# Mutations in an antibody Fv against phage tail tube protein GTA-gp10

The target was the phage tail tube protein GTA-gp10 from Comamonadaceae.

Target sequence, possibly one domain of the protein: MDHKNKNDDFEITPKLVFDLNLALYLDLVAALEGAGAITYRQMAARVLNISMDARADGEAGLSTVLEGVAKGFAGQSDGLSIELLKAARGLREDEAMGDIPMRPDLG

Starting Fv, numbered sequentially along each chain: VH: EVQLVQSGAEVKKPGASVKVSCKASGYNFDLTLTHWVRQAPGQGLEWIGGIIPIDGRTVYRRKFQGRVTMTADTSTSTVYMELSSLRSEDTAVYYCARDLGGGILDVWGQGTLVTVSS VL: DVQVTQSPSSLSASVGDRVTITCRSSQSLQDIFGTNYLSWYLHKPGKAPQLLIYEASTRASGVPDRFSGSGSGTDFTLTISSLQPEDFATYYCMQGYTAPATFGQGTKVEIK

All structures here were computed models, and the binding outcomes were predictions drawn from them, not measurements.

## Trial 1: heavy R57Y

The predicted effect of heavy R57Y, in CDR-H2, was favorable for binding. The arginine had formed hydrogen bonds with target Asn49, rested against Met52 and made a salt bridge with Asp53. Tyrosine lay against all three of these helix residues and hydrogen-bonded to Asp53. Heavy Leu33 also gained contact with target Met52, while heavy Asp30 and Ile54 stopped packing against target Arg41.

A flat ring covering the helix was apparently worth more than the salt bridge. This variant became the working design, the best so far and the basis for the next mutation.

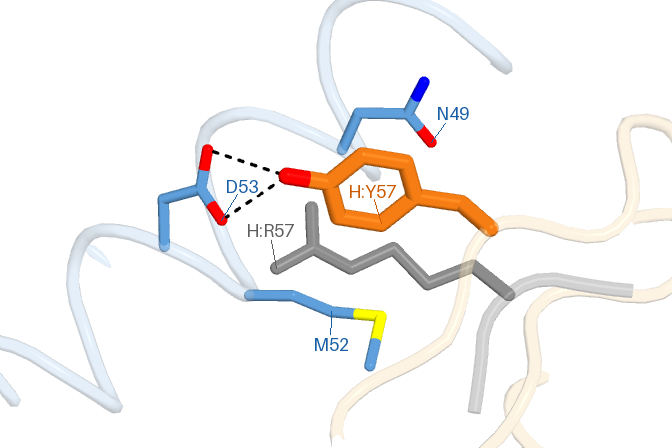
Heavy R57Y, with the old side chain in gray, the new one in orange, and target Asn49, Met52 and Asp53 in blue. These views use one predicted model apiece and draw its polar contacts as dashes; a bond that most other predictions lack is treated as absent in the text.

## Trial 2: light T98D

Following light T98D, in CDR-L3, the complex was predicted to be far less stable. The threonine had hydrogen-bonded to the backbone of target Arg55. The variant could not be placed reliably on the target, so its contacts were unknown. One plausible explanation was that a charged carboxylate could not replace the threonine hydroxyl as a hydrogen-bond donor. Threonine was retained.

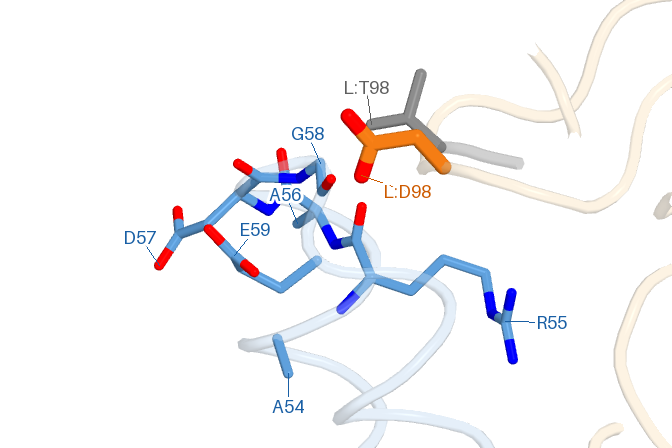
Light T98D, laid onto the earlier design's pose, beside target residues Ala54 through Glu59.

## Trial 3: heavy G102D

Compared with the working design, heavy G102D in CDR-H3 produced much looser predicted binding. The glycine backbone had formed a hydrogen bond with target Glu67, and no dependable arrangement emerged for the variant. Heavy Asp99 already lay near that glutamate, so another negative charge may have added repulsion. The mutation was dropped.

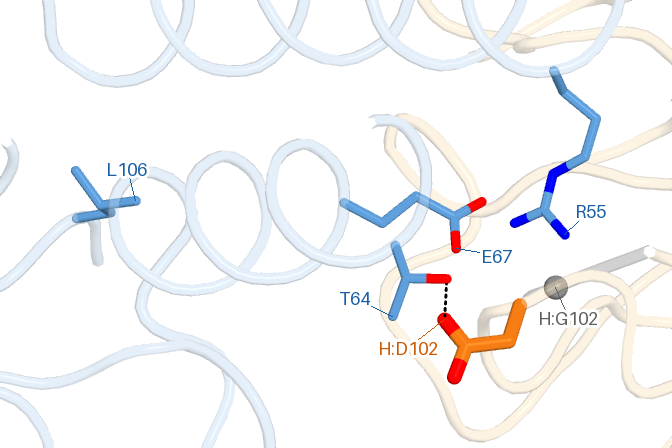
Heavy G102D with target Arg55, Thr64, Glu67 and Leu106.

## Trial 4: heavy T32I

The modeled interaction of the heavy T32I variant lost much of its strength against the working design. This CDR-H1 threonine had made no consistent contact with the target, and the variant's placement was uncertain, so contacts did not explain the result. The larger, nonpolar isoleucine might have disturbed the loop that presented heavy Leu31. Threonine stayed.

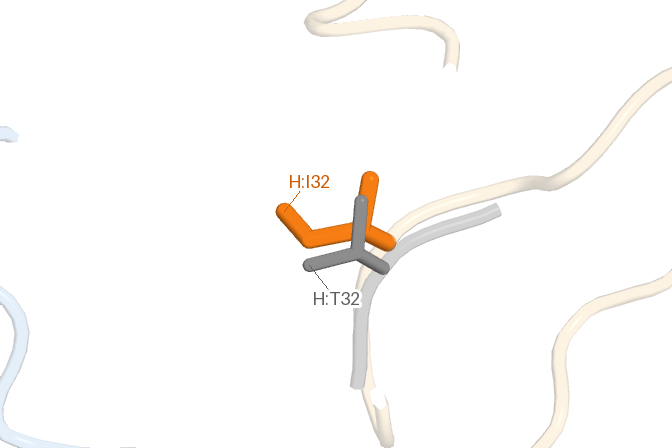
Heavy T32I, laid onto the earlier design's pose, with no target residue near enough to draw.

## Trial 5: light D31E

Light D31E, in CDR-L1, was computed to be unfavorable for binding. Both acids touched target Gly61, but with the longer glutamate the binder shifted. Light Phe33 lost its contacts with target Gly61 and Val65, while target Arg103 gained a salt bridge with light Glu55 and a hydrogen bond with the heavy Gly101 backbone. The new polar contacts seemingly did not repay the lost aromatic packing, and the mutation was set aside.

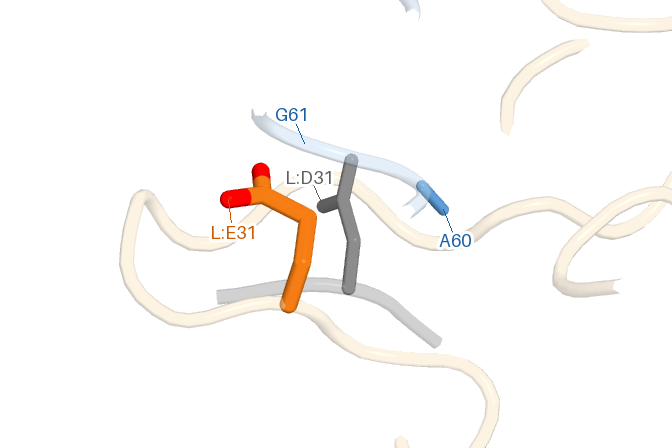
Light D31E beside target Ala60 and Gly61.

## Trial 6: heavy I52L

After heavy I52L, in CDR-H2, the modeled complex was more stable. Isoleucine had touched target Leu48, Asn49 and Met52, whereas leucine touched only Leu48. The backbone of heavy Leu100 also lost its hydrogen bond to target Lys71.

These losses did not account for the improvement. Leucine branches farther from the backbone than isoleucine and may have fitted against the helix with less strain. The mutation joined heavy R57Y in the working design.

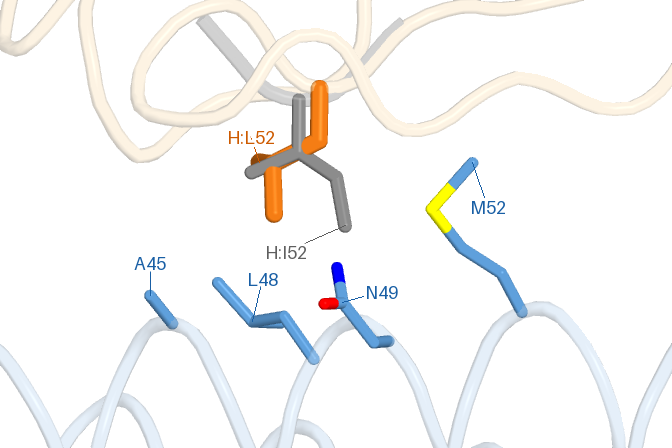
Heavy I52L with target Ala45, Leu48, Asn49 and Met52.

## Trial 7: heavy L31S

Heavy L31S, in CDR-H1, gave far looser predicted binding than the working design. Leucine had covered a nonpolar helical patch formed by target Ala44, Ala45 and Leu48. The serine variant had no trustworthy bound model, but such a short, polar side chain would probably have left that patch uncovered. Leucine was kept.

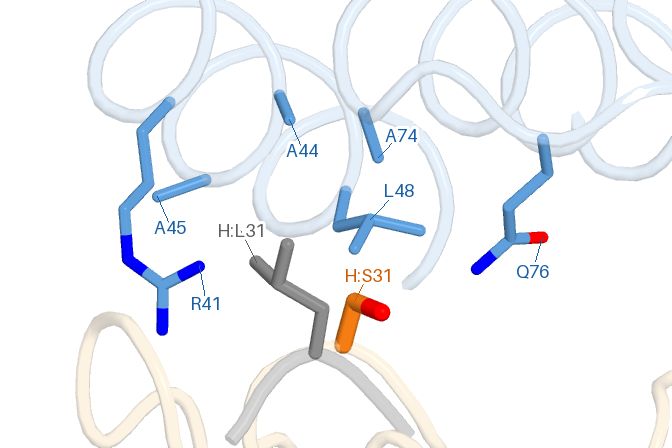
Heavy L31S, laid onto the earlier design's pose, near target Ala44, Ala45, Leu48 and Ala74.

## Trial 8: heavy L31Y

The interaction made by the heavy L31Y variant was predicted to be much weaker than that of the working design. Its position on the target could not be established. Tyrosine offered ample surface, but its rigid ring and polar tip may not have fitted where leucine met target Ala44, Ala45 and Leu48. Together with the serine result, this suggested that both size and hydrophobicity mattered, and leucine remained.

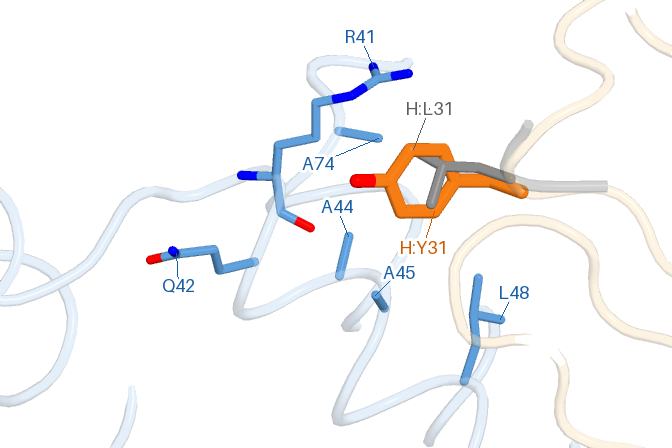
Heavy L31Y, laid onto the earlier design's pose, near target Arg41, Ala44, Ala45 and Leu48.

## Trial 9: heavy Y57Q

The computed effect of heavy Y57Q was strongly unfavorable for binding. Tyrosine had spanned target Asn49, Met52 and Asp53, and the glutamine variant yielded no reliable complex. Glutamine could in principle still donate a hydrogen bond to target Asp53, which pointed to the ring's packing surface as the likely missing feature. The working design kept tyrosine.

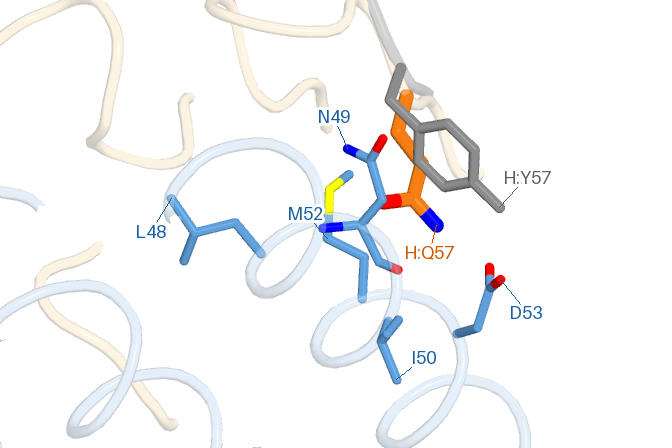
Heavy Y57Q, laid onto the earlier design's pose, near target Asn49, Met52 and Asp53.

## Trial 10: heavy I51F

With heavy I51F, in CDR-H2, the complex was expected to be less stable. Isoleucine had only grazed target Met52, and phenylalanine made no lasting target contact. The hydrogen bond between the heavy Leu100 backbone and target Lys71 returned, so the contacts offered little explanation. The bulkier ring may have disturbed the packing that supported CDR-H2. It was not carried forward.

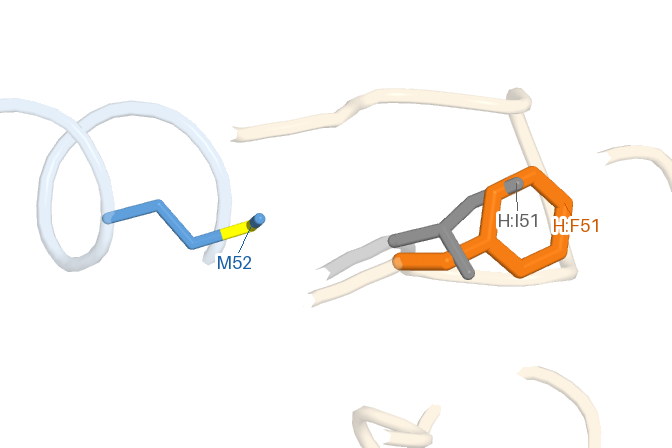
Heavy I51F with target Met52.

## Trial 11: light A99Y

Relative to the working design, light A99Y in CDR-L3 produced tighter predicted binding. Alanine had touched target Ala56 and shared a backbone-to-backbone hydrogen bond with Arg55. Tyrosine gave up that bond but lay against target Met52, Arg55 and Ala56.

The ring probably helped by burying more surface around target Met52, which heavy Leu33, Tyr57 and Val59 also contacted. The mutation entered the working design alongside heavy R57Y+I52L.

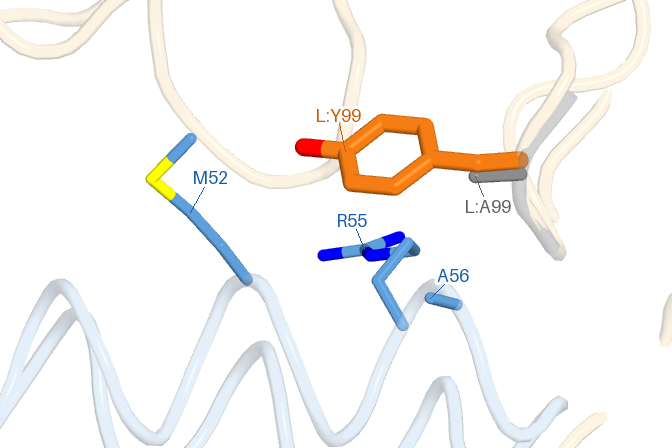
Light A99Y with target Met52, Arg55 and Ala56.

## Trial 12: heavy G101Y

The heavy G101Y variant roughly kept the predicted binding strength of the working design. This CDR-H3 glycine had only brushed target Glu67, and tyrosine made similarly faint contact with Glu67 and Lys71. An added ring apparently offered little without a surface to settle against. The working design was unchanged.

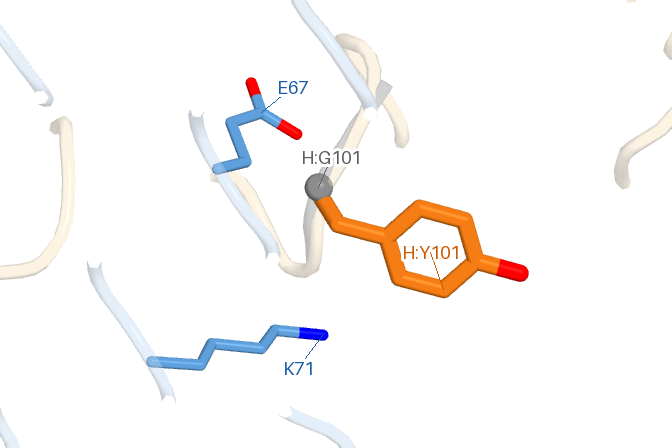
Heavy G101Y near target Glu67 and Lys71.

## Trial 13: heavy G102R

Heavy G102R was predicted to be about neutral for binding. Arginine preserved the backbone hydrogen bond to target Glu67 and added contact with Thr64, but formed no salt bridge. Because this large side chain was tolerated, the earlier aspartate result more likely reflected charge than a strict need for glycine. With no clear gain, arginine was not adopted.

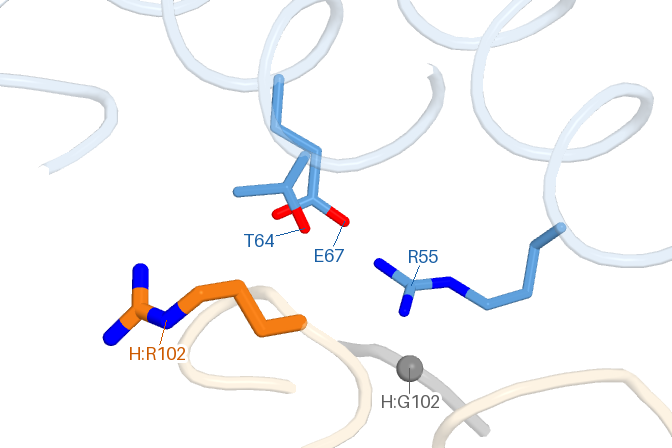
Heavy G102R with target Arg55, Thr64 and Glu67.

## Trial 14: light Y97T

Following light Y97T, in CDR-L3, the modeled complex was about equally stable. Tyrosine had rested on target Ala60, while threonine only skimmed Arg55, Gly58 and Ala60. The ring's contact therefore seemed to contribute little, although tyrosine remained in the working design.

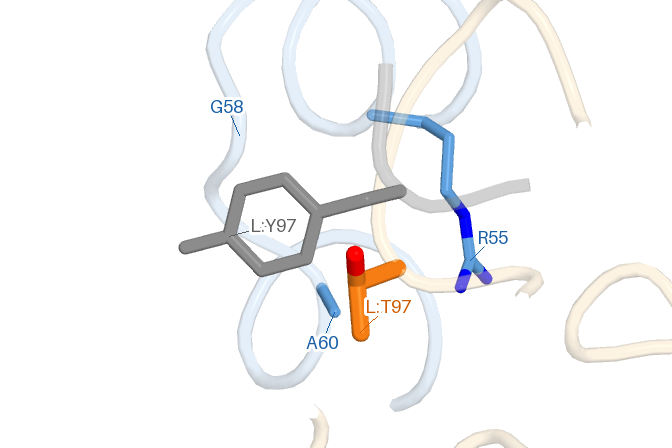
Light Y97T near target Arg55, Gly58 and Ala60.

## Trial 15: light Y37H

Light Y37H, in CDR-L1, produced predicted binding roughly equivalent to that of the working design. Tyrosine had packed against target Ala60 and hydrogen-bonded to its backbone and to Thr64. Histidine kept only the packing, and light Asp31 gained contact with target Ala60. The lost bonds may have been worth little, as often happens when water can replace them, or the new contact may have compensated. The mutation was not kept.

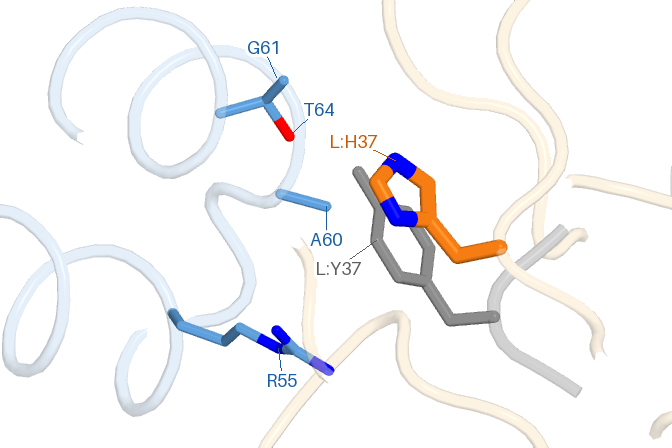
Light Y37H with target Arg55, Ala60, Gly61 and Thr64.

## Trial 16: light Y97G

The computed interaction of the light Y97G variant was about as strong as that of the working design. The ring's contact with target Ala60 disappeared. Target Arg55 gained hydrogen bonds with the backbones of light Gly97 and Tyr99 but lost the one from light Thr98. Light Thr98 now touched target Gly58, and light Tyr37 packed against target Thr64.

The loop appeared able to exchange one set of contacts for another, again suggesting that the light Tyr97 side chain was dispensable. The working design stayed as it was.

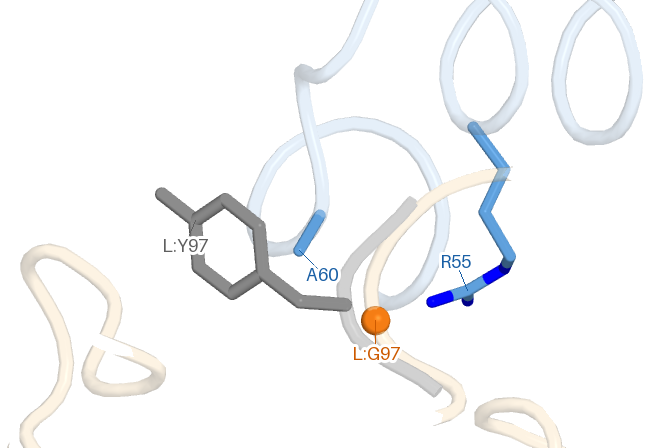
Light Y97G, with the old binder laid onto the new pose, near target Arg55 and Ala60.

## Trial 17: light T98F

The predicted effect of light T98F was strongly unfavorable for binding. Phenylalanine lost threonine's hydrogen bond to the target Arg55 backbone and lay against Gly58 and Ala60, and the binder shifted. Light Tyr97 gained hydrogen bonds with target Arg55 and Gly61, as did light Tyr99 with target Arg55. However, heavy Leu31 lost contact with target Leu48, and light Asp31 and Phe33 came away from target Gly61.

Light Y97G had lost the same threonine bond without penalty, so here the ring's bulk was the likelier cause, displacing contacts on both chains. Threonine was retained.

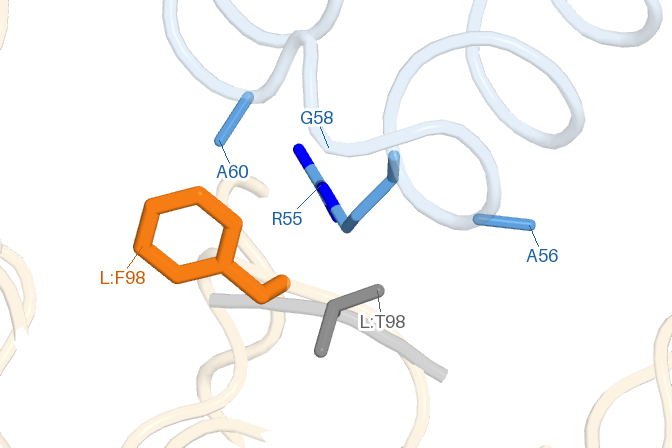
Light T98F with target Arg55, Ala56, Gly58 and Ala60.

## Trial 18: heavy Y57H

After heavy Y57H, the complex was predicted to be about as stable as before. Histidine no longer packed against target Asp53, but kept the hydrogen bond to it and still covered Asn49 and Met52. Set beside arginine and glutamine, this supported a preference for an aromatic ring able to donate a hydrogen bond. Tyrosine stayed in place.

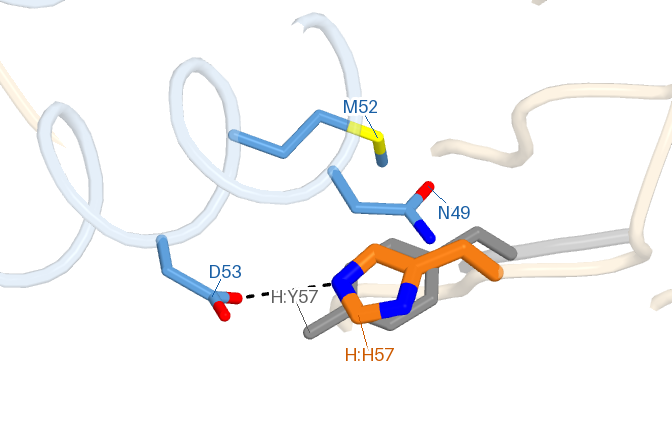
Heavy Y57H with target Asn49, Met52 and Asp53.

## Heavy R57Y+I52L with light A99Y

The best design overall carried heavy R57Y+I52L and light A99Y, and its predicted binding was far better than that of the starting Fv. Its interface was modeled with confidence.

Final sequence: VH: EVQLVQSGAEVKKPGASVKVSCKASGYNFDLTLTHWVRQAPGQGLEWIGGILPIDGYTVYRRKFQGRVTMTADTSTSTVYMELSSLRSEDTAVYYCARDLGGGILDVWGQGTLVTVSS VL: DVQVTQSPSSLSASVGDRVTITCRSSQSLQDIFGTNYLSWYLHKPGKAPQLLIYEASTRASGVPDRFSGSGSGTDFTLTISSLQPEDFATYYCMQGYTYPATFGQGTKVEIK

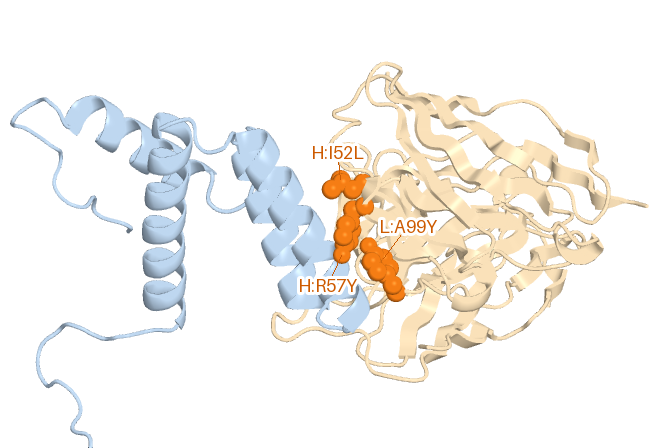
The whole final complex, with the target in pale blue, the binder in pale orange, and the side chains of heavy R57Y+I52L and light A99Y as orange spheres.

## What the target wanted from a binder

The predictions favored close packing along the target's helical surface from Ala44 to Ala56. Leucine was the preferred residue tried at heavy positions 31 and 52, both against target Leu48. Heavy position 57 suited tyrosine or histidine, covering target Asn49 and Met52 while hydrogen-bonding to Asp53. Tyrosine at light position 99 extended the coverage across target Met52, Arg55 and Ala56. Heavy Asp30 and Asp55 added polar contacts with target Arg41 and Asn49, respectively, though neither was varied.

From target Arg55 to Val65, the predictions favored the small, neutral threonine at light position 98 and aspartate at light position 31, with light Phe33 resting on target Gly61 and Val65. Light positions 37 and 97 and heavy position 101 tolerated the replacements tried, and heavy position 102 accepted glycine or arginine.

The predictions disfavored aspartate at heavy position 102 near target Glu67, an acid or a bulky ring at light position 98, and a longer acid at light position 31. They also ran against serine or tyrosine at heavy position 31 and losing the ring at heavy position 57. Finally, they favored leaving heavy Thr32 and Ile51 alone: both had little direct contact with the target, yet enlarging either weakened predicted binding.